Interviewer: How does an antibody grip a surface that mixes acidic and basic side chains with exposed aromatic rings? That is the problem at this site on a type II toxin-antitoxin system HicB family antitoxin.

The target sequence is: MRKLTCYAWGRPGDWEAICVDYDLPAQGETLDEVRRELADAVDTYLEYVADLPASERQAFLNRKAPLSLRLRLSLESKASQVLTALRLTSDRGGLARARFVVTPTA

The starting Fv is: VH: QVQLKQSGPGLVAPSQSLSITCTVSGFSLSLVSVSWVRQPPGKGLEWLGVIWPAGHTAYNSALKSRLTISKDNSKSQVFLKMNSLQSEDTARYYCASSSYLNNNMEYWGQGTSVTVSA VL: DVLMTQSPLSLPVSLGDQASISCRSSQSLFFSDGNDNLEWYLQKPGQSPKLLIYKVSNRASGVPNRFSGSGSGTDFTLKISRVEAEDLGVYYCFQRLVTRFTFGGGTKLEIK

The two are predicted to dock like this:
């Protein structure tokens, strides 16, 4: 089973997310919505890739978000976790951040 | 050889819906992303949204509640629908596609002039 | 949202001059590894926009080498080494960080 790394950030009503293993972004109004949108996008993407000619499939399967973006999102997620543990920012209306895993259903 | 041809109405009554079709030739629509951009008269460009090869979408956050982008890969058509038009939505509306495996806006349609007037 | 600020708003030049157009983003667009989220577009009078530069510095197909892009982080520049009449129009920078893409306000290049 493959586990895919995803990040989300936002405010109530205004969330963005990305699955960095396939460079698949999503938008939503809540964290739960962007998680569902990403899970659906991953499943649709992998079905689409499976239908491509064999010569094209590997390019899509290896298409990750840029390394610099992956590092930025990882660091921001860790910083957010530290600030939340120290009770510094979570209730002040700043951007909420989450790291989560998506597992393809197909 | 890549061409994007747009069709749709030029005059729309207030509170009505806009529908524009973008027909893509020279690429398989399943391999490129398509974006929508508008330009009010005498003003700059405003990005509206995108549909990616697999069919998921993203939108300008201020307009998301009124926008729907969809496509039919078999007909090589991408659709923009925008609801509840007002005079501020008067603009030239463009579709633009990426090249293969890219997400840029490399190929542009001719634009569709849309006027919203009572 | 990422705010993109262009300067100048209007740039009068003589043919053959170098032109320089600035774009500043309200937040960093990359970490300097070449996978940048900044593009430049030209819209000539009466025409659709045309991609000039992608990933900060890469020229799109068919774009003359007198166009060059540079910058990193929040500050970006488009240069035209010798302006020709075909270069007149409005130049837009564009950022594509994740899902909330935005254009700059535009810079009009015109002959003085």

Designer: Covering a polar group costs it water, so the binder must supply partners while also fitting the nonpolar parts. All structures and outcomes here are computed predictions, untested by experiment. Binder residues carry HC or LC, for heavy or light chain, and the rest are the target's. Numbering is sequential along each chain.

Interviewer: Take HC Tyr59 to His, LC Thr99 to Phe and LC Arg100 to Lys. The tyrosine's backbone hydrogen-bonds to target Gln27, the threonine bonds to Glu16 and Gln27, and the arginine salt-bridges Asp14 and Glu16. What is the impact on binding?

Designer: Strongly negative, the prediction says, with no reliable pose. Phenylalanine lacks threonine's hydroxyl and lysine offers fewer hydrogen bonds than arginine, so either may contribute.

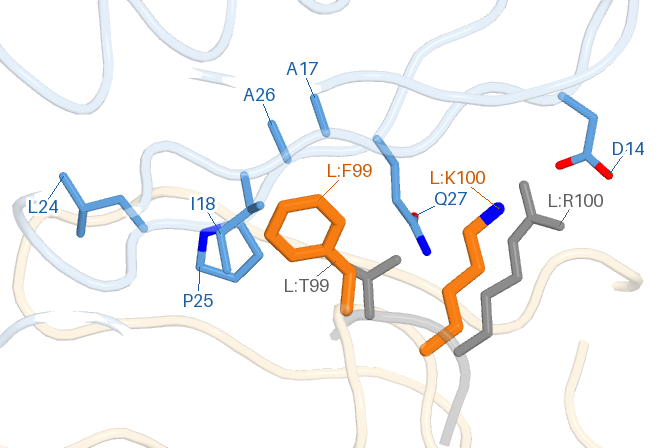
LC Thr99 to Phe and LC Arg100 to Lys on the earlier pose, with old side chains gray, new ones orange and target residues, including Asp14, Pro25 and Gln27, blue. The close-ups each come from a single predicted structure, whose polar contacts are dashed; a bond that most other predictions lack is treated as absent in the text.

Interviewer: HC Ser30 bonds through its backbone to target Tyr48. How does HC Ser30 to Thr, with the salt-bridging LC Arg100 to Gly, compare with the running best?

Designer: It probably underperforms badly, and its placement is uncertain. Glycine leaves both target acids without their partner, a plausible cause.

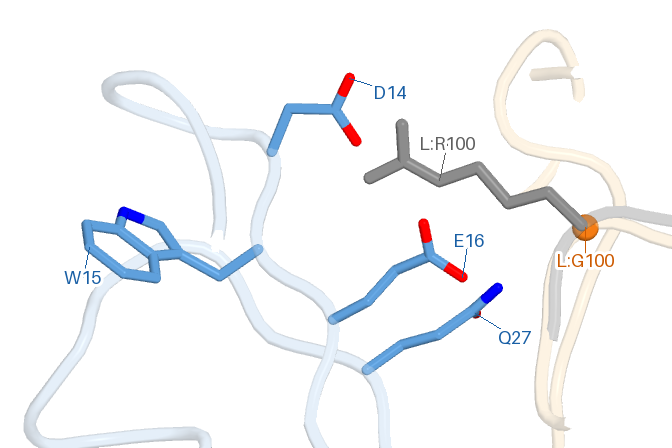
LC Arg100 to Gly on the earlier pose, near target Asp14 and Glu16.

Interviewer: LC Ser28's backbone bonds to target Arg72. Sort HC Ser30 to Ile, LC Ser28 to Val and LC Thr99 to Arg: stronger, weaker or unchanged?

Designer: A weaker binder, as modelled, with no dependable pose. Arginine may be too long for threonine's place, though the three effects are inseparable.

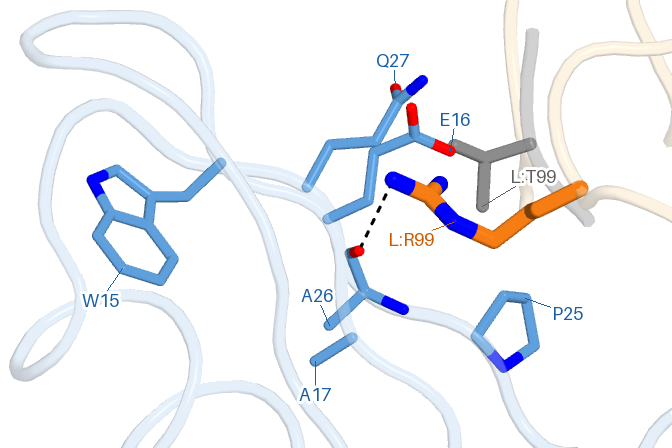
LC Thr99 to Arg, near target Glu16, Pro25 and Gln27.

Interviewer: HC Leu31 only grazes target Tyr48, Leu52, Glu56 and Phe60. How would you describe the effect of HC Leu31 to Met with LC Arg100 to Met?

Designer: Very negative, most likely, and no clear pose emerges. Methionine keeps much of arginine's length without its charge, suggesting that length alone cannot satisfy target Asp14 and Glu16.

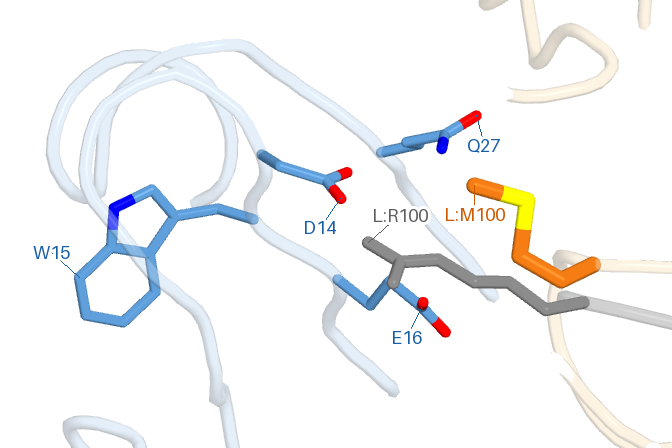
LC Arg100 to Met, near target Asp14 and Glu16.

Interviewer: HC Leu101 rests against target Phe60. Evaluate HC Leu31 to Arg with HC Leu101 to Tyr.

Designer: This mutant probably outperforms the start, and becomes the running best. HC Arg31 salt-bridges target Glu56, HC Tyr101 brushes Tyr48 and Phe60, and LC Thr99 gains contact with Ala26. The new charge pair is a likely reason, although it is not isolated.

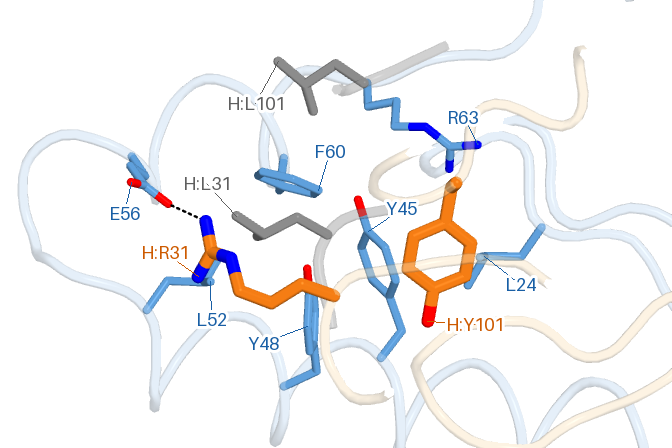
HC Leu31 to Arg and HC Leu101 to Tyr, near target Tyr48, Glu56 and Phe60.

Interviewer: LC Gln27 starts out hydrogen-bonded to target Arg72. Is LC Gln27 to Glu, with the lightly engaged HC Tyr101 to Val, stronger, weaker or unchanged?

Designer: Weaker, by prediction. Neither new residue holds a contact, and HC Lys64 loses a salt bridge to target Asp14. Placing an acid near an arginine apparently does not guarantee pairing, and valine may lack reach.

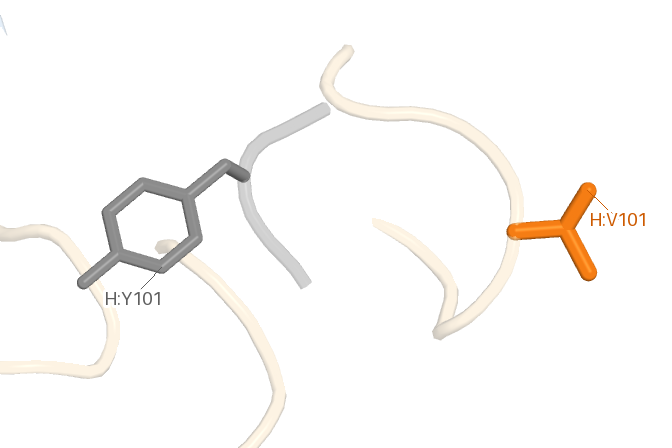
HC Tyr101 to Val, with the old binder laid onto the new pose and no target residue close enough to draw.

Interviewer: HC Asn102 has no lasting contact, while LC Thr99 bonds to target Glu16 and Gln27 and lies against Pro25 and Ala26. What is the impact of HC Asn102 to Gly with LC Thr99 to Val?

Designer: Sharply negative, most likely, with no trustworthy pose. Valine has roughly threonine's shape, which points toward the missing hydroxyl, but glycine could also loosen the heavy-chain loop.

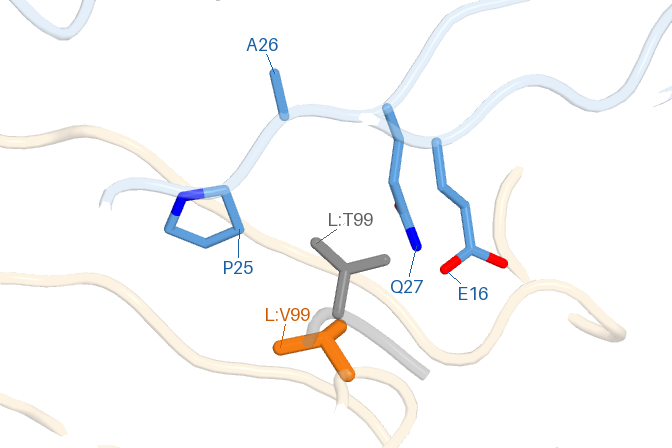
LC Thr99 to Val, near target Glu16 and Gln27.

Interviewer: HC Ser30 and HC Tyr101 now skim target Tyr48, and HC Ala58 touches Gln27. How do HC Ser30 to Arg, HC Ala58 to Ile and HC Tyr101 to Gly compare with the running best?

Designer: They probably outperform it, and all three carry forward. HC Ile58 spans target Pro25, Ala26 and Gln27, HC Arg30's backbone bonds to Tyr48, and HC Gly101 just reaches Arg63. Broader coverage of that strand may outweigh contacts lost elsewhere, including the HC Lys64 salt bridge.

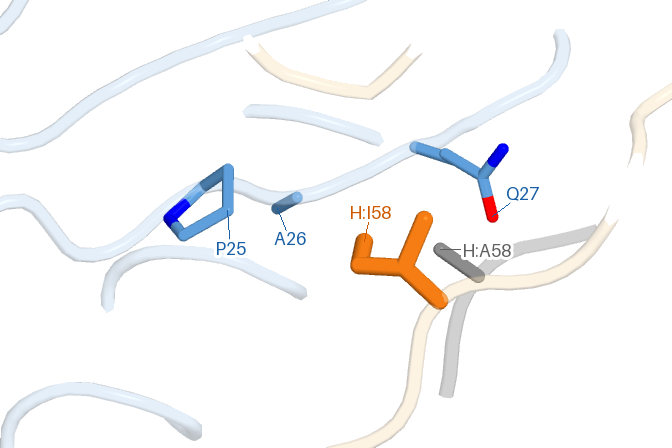
HC Ala58 to Ile, beside target Pro25, Ala26 and Gln27.

Interviewer: HC Arg31 to Ser and HC Ile58 to Phe replace the partners of target Glu56 and of that strand. Stronger, weaker or unchanged?

Designer: Much weaker, as computed. Serine loses the salt bridge, and phenylalanine keeps target Pro25 and Ala26 but misses Gln27. Either loss could matter.

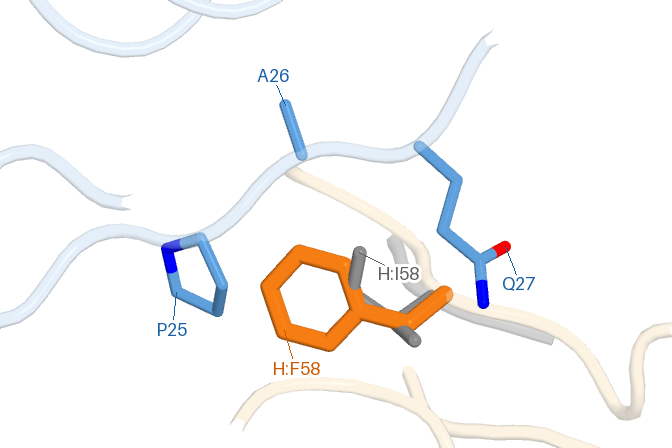
HC Ile58 to Phe, beside target Pro25, Ala26 and Gln27.

Interviewer: LC Phe30 lies against target Arg72, its backbone bonded to Ser68. What is the effect of LC Phe30 to Trp, HC Ile58 to Pro and HC Gly101 to Gln?

Designer: Heavily negative, most likely. The pose is too uncertain for contacts to explain it, though proline could distort the backbone facing the target strand.

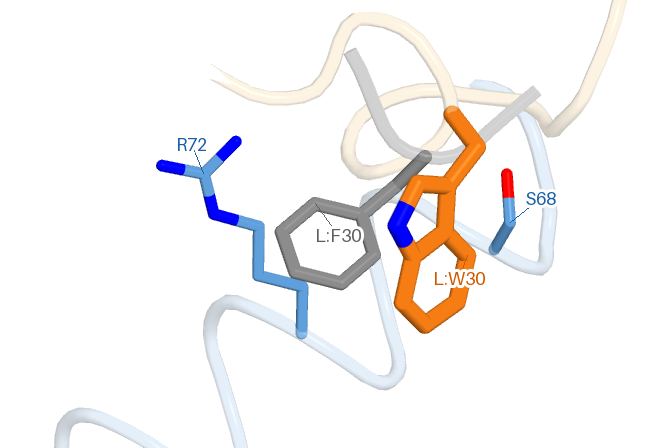
LC Phe30 to Trp on the earlier pose, near target Ser68 and Arg72.

Interviewer: Evaluate LC Phe30 to Glu together with HC Arg31 to Leu, replacing the partner of target Glu56.

Designer: It probably underperforms the running best. Leucine touches target Glu56 and Phe60 without pairing charges, and glutamate finds no steady partner. Losing both a salt bridge and aromatic packing plausibly explains it.

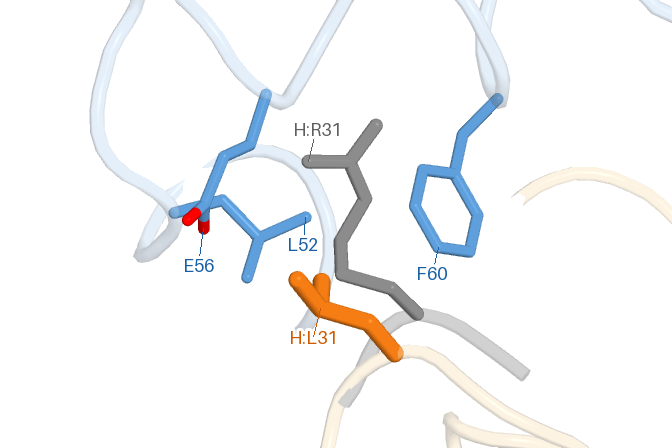
HC Arg31 to Leu, near target Leu52, Glu56 and Phe60.

Interviewer: HC Gly101 scarcely meets target Arg63, and LC Leu29 has no stable contact. Sort HC Gly101 to Tyr with LC Leu29 to Asp: stronger, weaker or unchanged?

Designer: A stronger predicted binder, and the new running best. HC Tyr101 nestles against target Tyr45, Phe60 and Arg63, while LC Asp29 holds no contact. That packing may offset LC Asp1 approaching the like-charged target Asp14. Tyrosine made only light contact here earlier, so its value seems to depend on its surroundings.

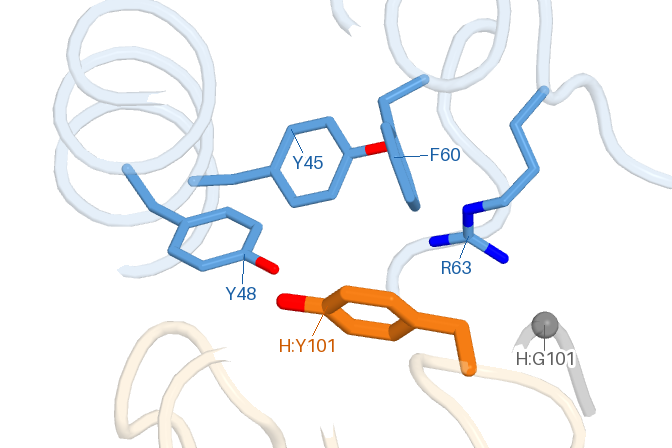
HC Gly101 to Tyr, with the old binder laid onto the new pose, near target Tyr45, Phe60 and Arg63.

Interviewer: HC Pro53 touches target Tyr48, HC Ala54 touches Thr44 and Tyr48, and LC Phe30 now meets Trp9, Glu76 and Arg97. What is the impact of HC Pro53 to Asp, HC Ala54 to Ile and LC Phe30 to Leu?

Designer: Negative, most likely. Aspartate salt-bridges target Arg63, isoleucine meets Tyr45 and Tyr48, and leucine retains Trp9 and Glu76. However, HC Tyr100 and HC Tyr101 both lose Phe60, and the latter loses Tyr45, so the new contacts seem to displace better ones.

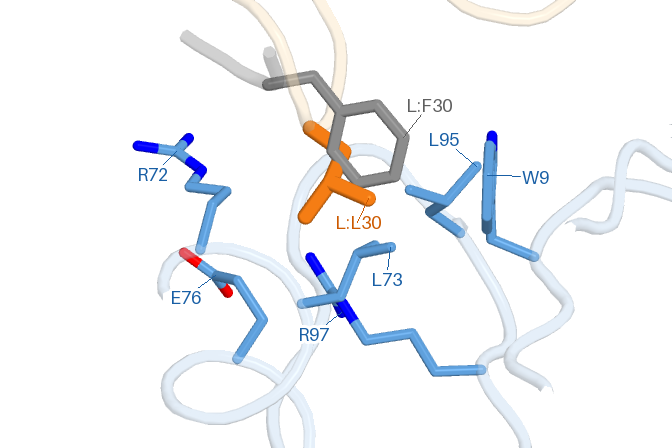
LC Phe30 to Leu, near target Trp9, Arg72 and Glu76.

Interviewer: HC Trp52 sits on target Pro25. How does HC Trp52 to Phe with LC Phe30 to Leu compare?

Designer: It probably matches the running best, which stays. Phenylalanine still covers target Pro25, so a smaller ring seems sufficient. Leucine only skims the patch around Trp9, at little apparent cost.

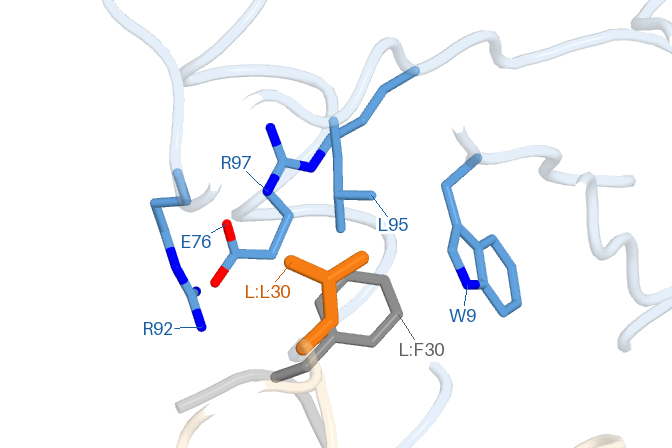
LC Phe30 to Leu, near target Trp9, Glu76, Leu95 and Arg97.

Interviewer: Neither LC Ser32 nor LC Asn35 consistently touches the target. Is LC Ser32 to Tyr with LC Asn35 to His stronger, weaker or unchanged?

Designer: No real change is predicted, so neither is kept. Tyrosine reaches target Leu69, histidine stays unengaged, and LC Phe31 gains contacts with Arg72 and Glu76. The contacts do not explain the lack of benefit.

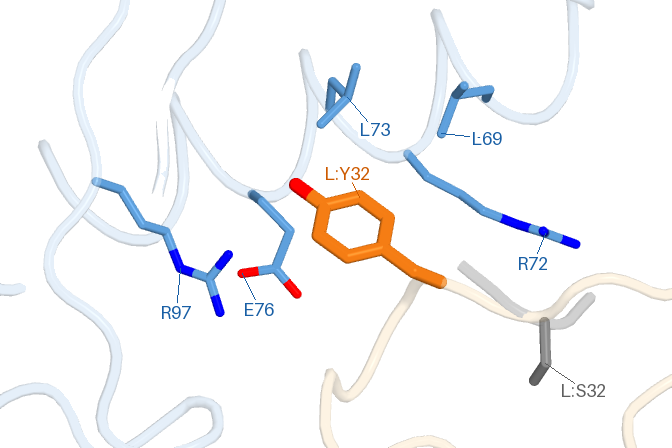
LC Ser32 to Tyr, with the old binder laid onto the new pose, near target Leu69, Arg72 and Glu76.

Interviewer: HC Arg31 pairs with target Glu56, and HC Ile58 covers Pro25 through Gln27. What is the effect of HC Arg31 to Leu with HC Ile58 to Ala?

Designer: Strongly negative, most likely. Leucine touches target Glu56 and Phe60, alanine reaches only Gln27, and HC Tyr100 loses Phe60. HC Arg30 takes over the salt bridge, which suggests that lost packing contributes to the decline.

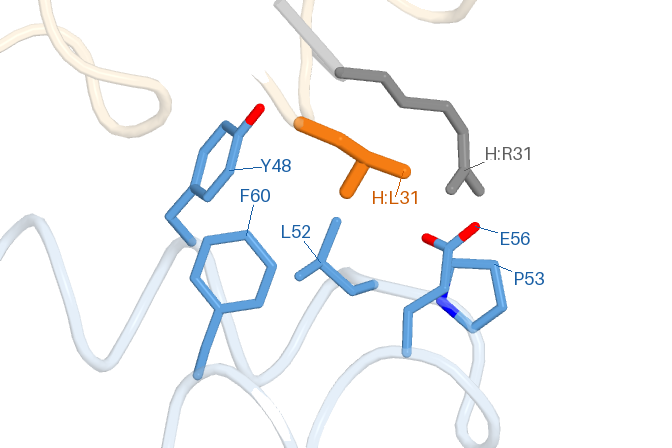
HC Arg31 to Leu, near target Tyr48, Glu56 and Phe60.

Interviewer: Which design comes out best overall?

Designer: The one carrying HC Ser30 to Arg, HC Leu31 to Arg, HC Ala58 to Ile, HC Leu101 to Tyr and LC Leu29 to Asp. It is predicted to be far better than the start, with a confidently modelled interface.

Its sequence is: VH: QVQLKQSGPGLVAPSQSLSITCTVSGFSLRRVSVSWVRQPPGKGLEWLGVIWPAGHTIYNSALKSRLTISKDNSKSQVFLKMNSLQSEDTARYYCASSSYYNNNMEYWGQGTSVTVSA VL: DVLMTQSPLSLPVSLGDQASISCRSSQSDFFSDGNDNLEWYLQKPGQSPKLLIYKVSNRASGVPNRFSGSGSGTDFTLKISRVEAEDLGVYYCFQRLVTRFTFGGGTKLEIK

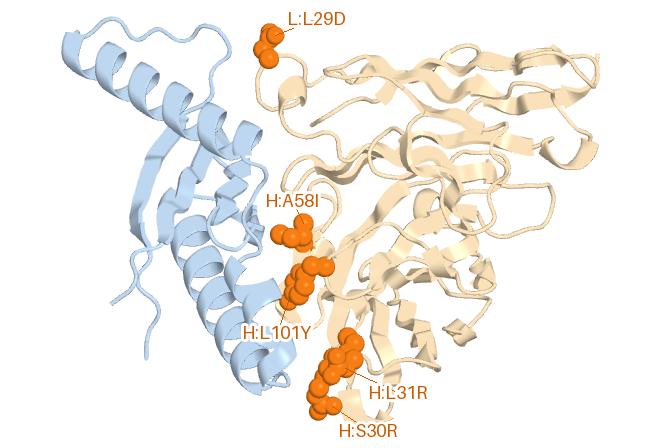
The whole final complex, with the target pale blue, the binder pale orange and side chains that differ from the start as orange spheres.

Interviewer: So what does this target want from a binder?

Designer: The predictions favor arginines facing its acids: LC Arg100 at target Asp14 and Glu16, and HC Arg31 at Glu56. They favor a small hydroxyl side chain, LC Thr99, beside Glu16 and Gln27, and a branched hydrophobic one, HC Ile58, across Pro25 through Gln27. Aromatic rings complete the fit, with HC Tyr100 and HC Tyr101 on Phe60, and tryptophan or phenylalanine at HC position 52 over Pro25.

They disfavor replacing LC Thr99 or LC Arg100, removing the charge at HC position 31, putting alanine, phenylalanine or proline at HC position 58, and adding contacts at the expense of packing on target Phe60. Every mutant combines substitutions, so each of these preferences remains an inference.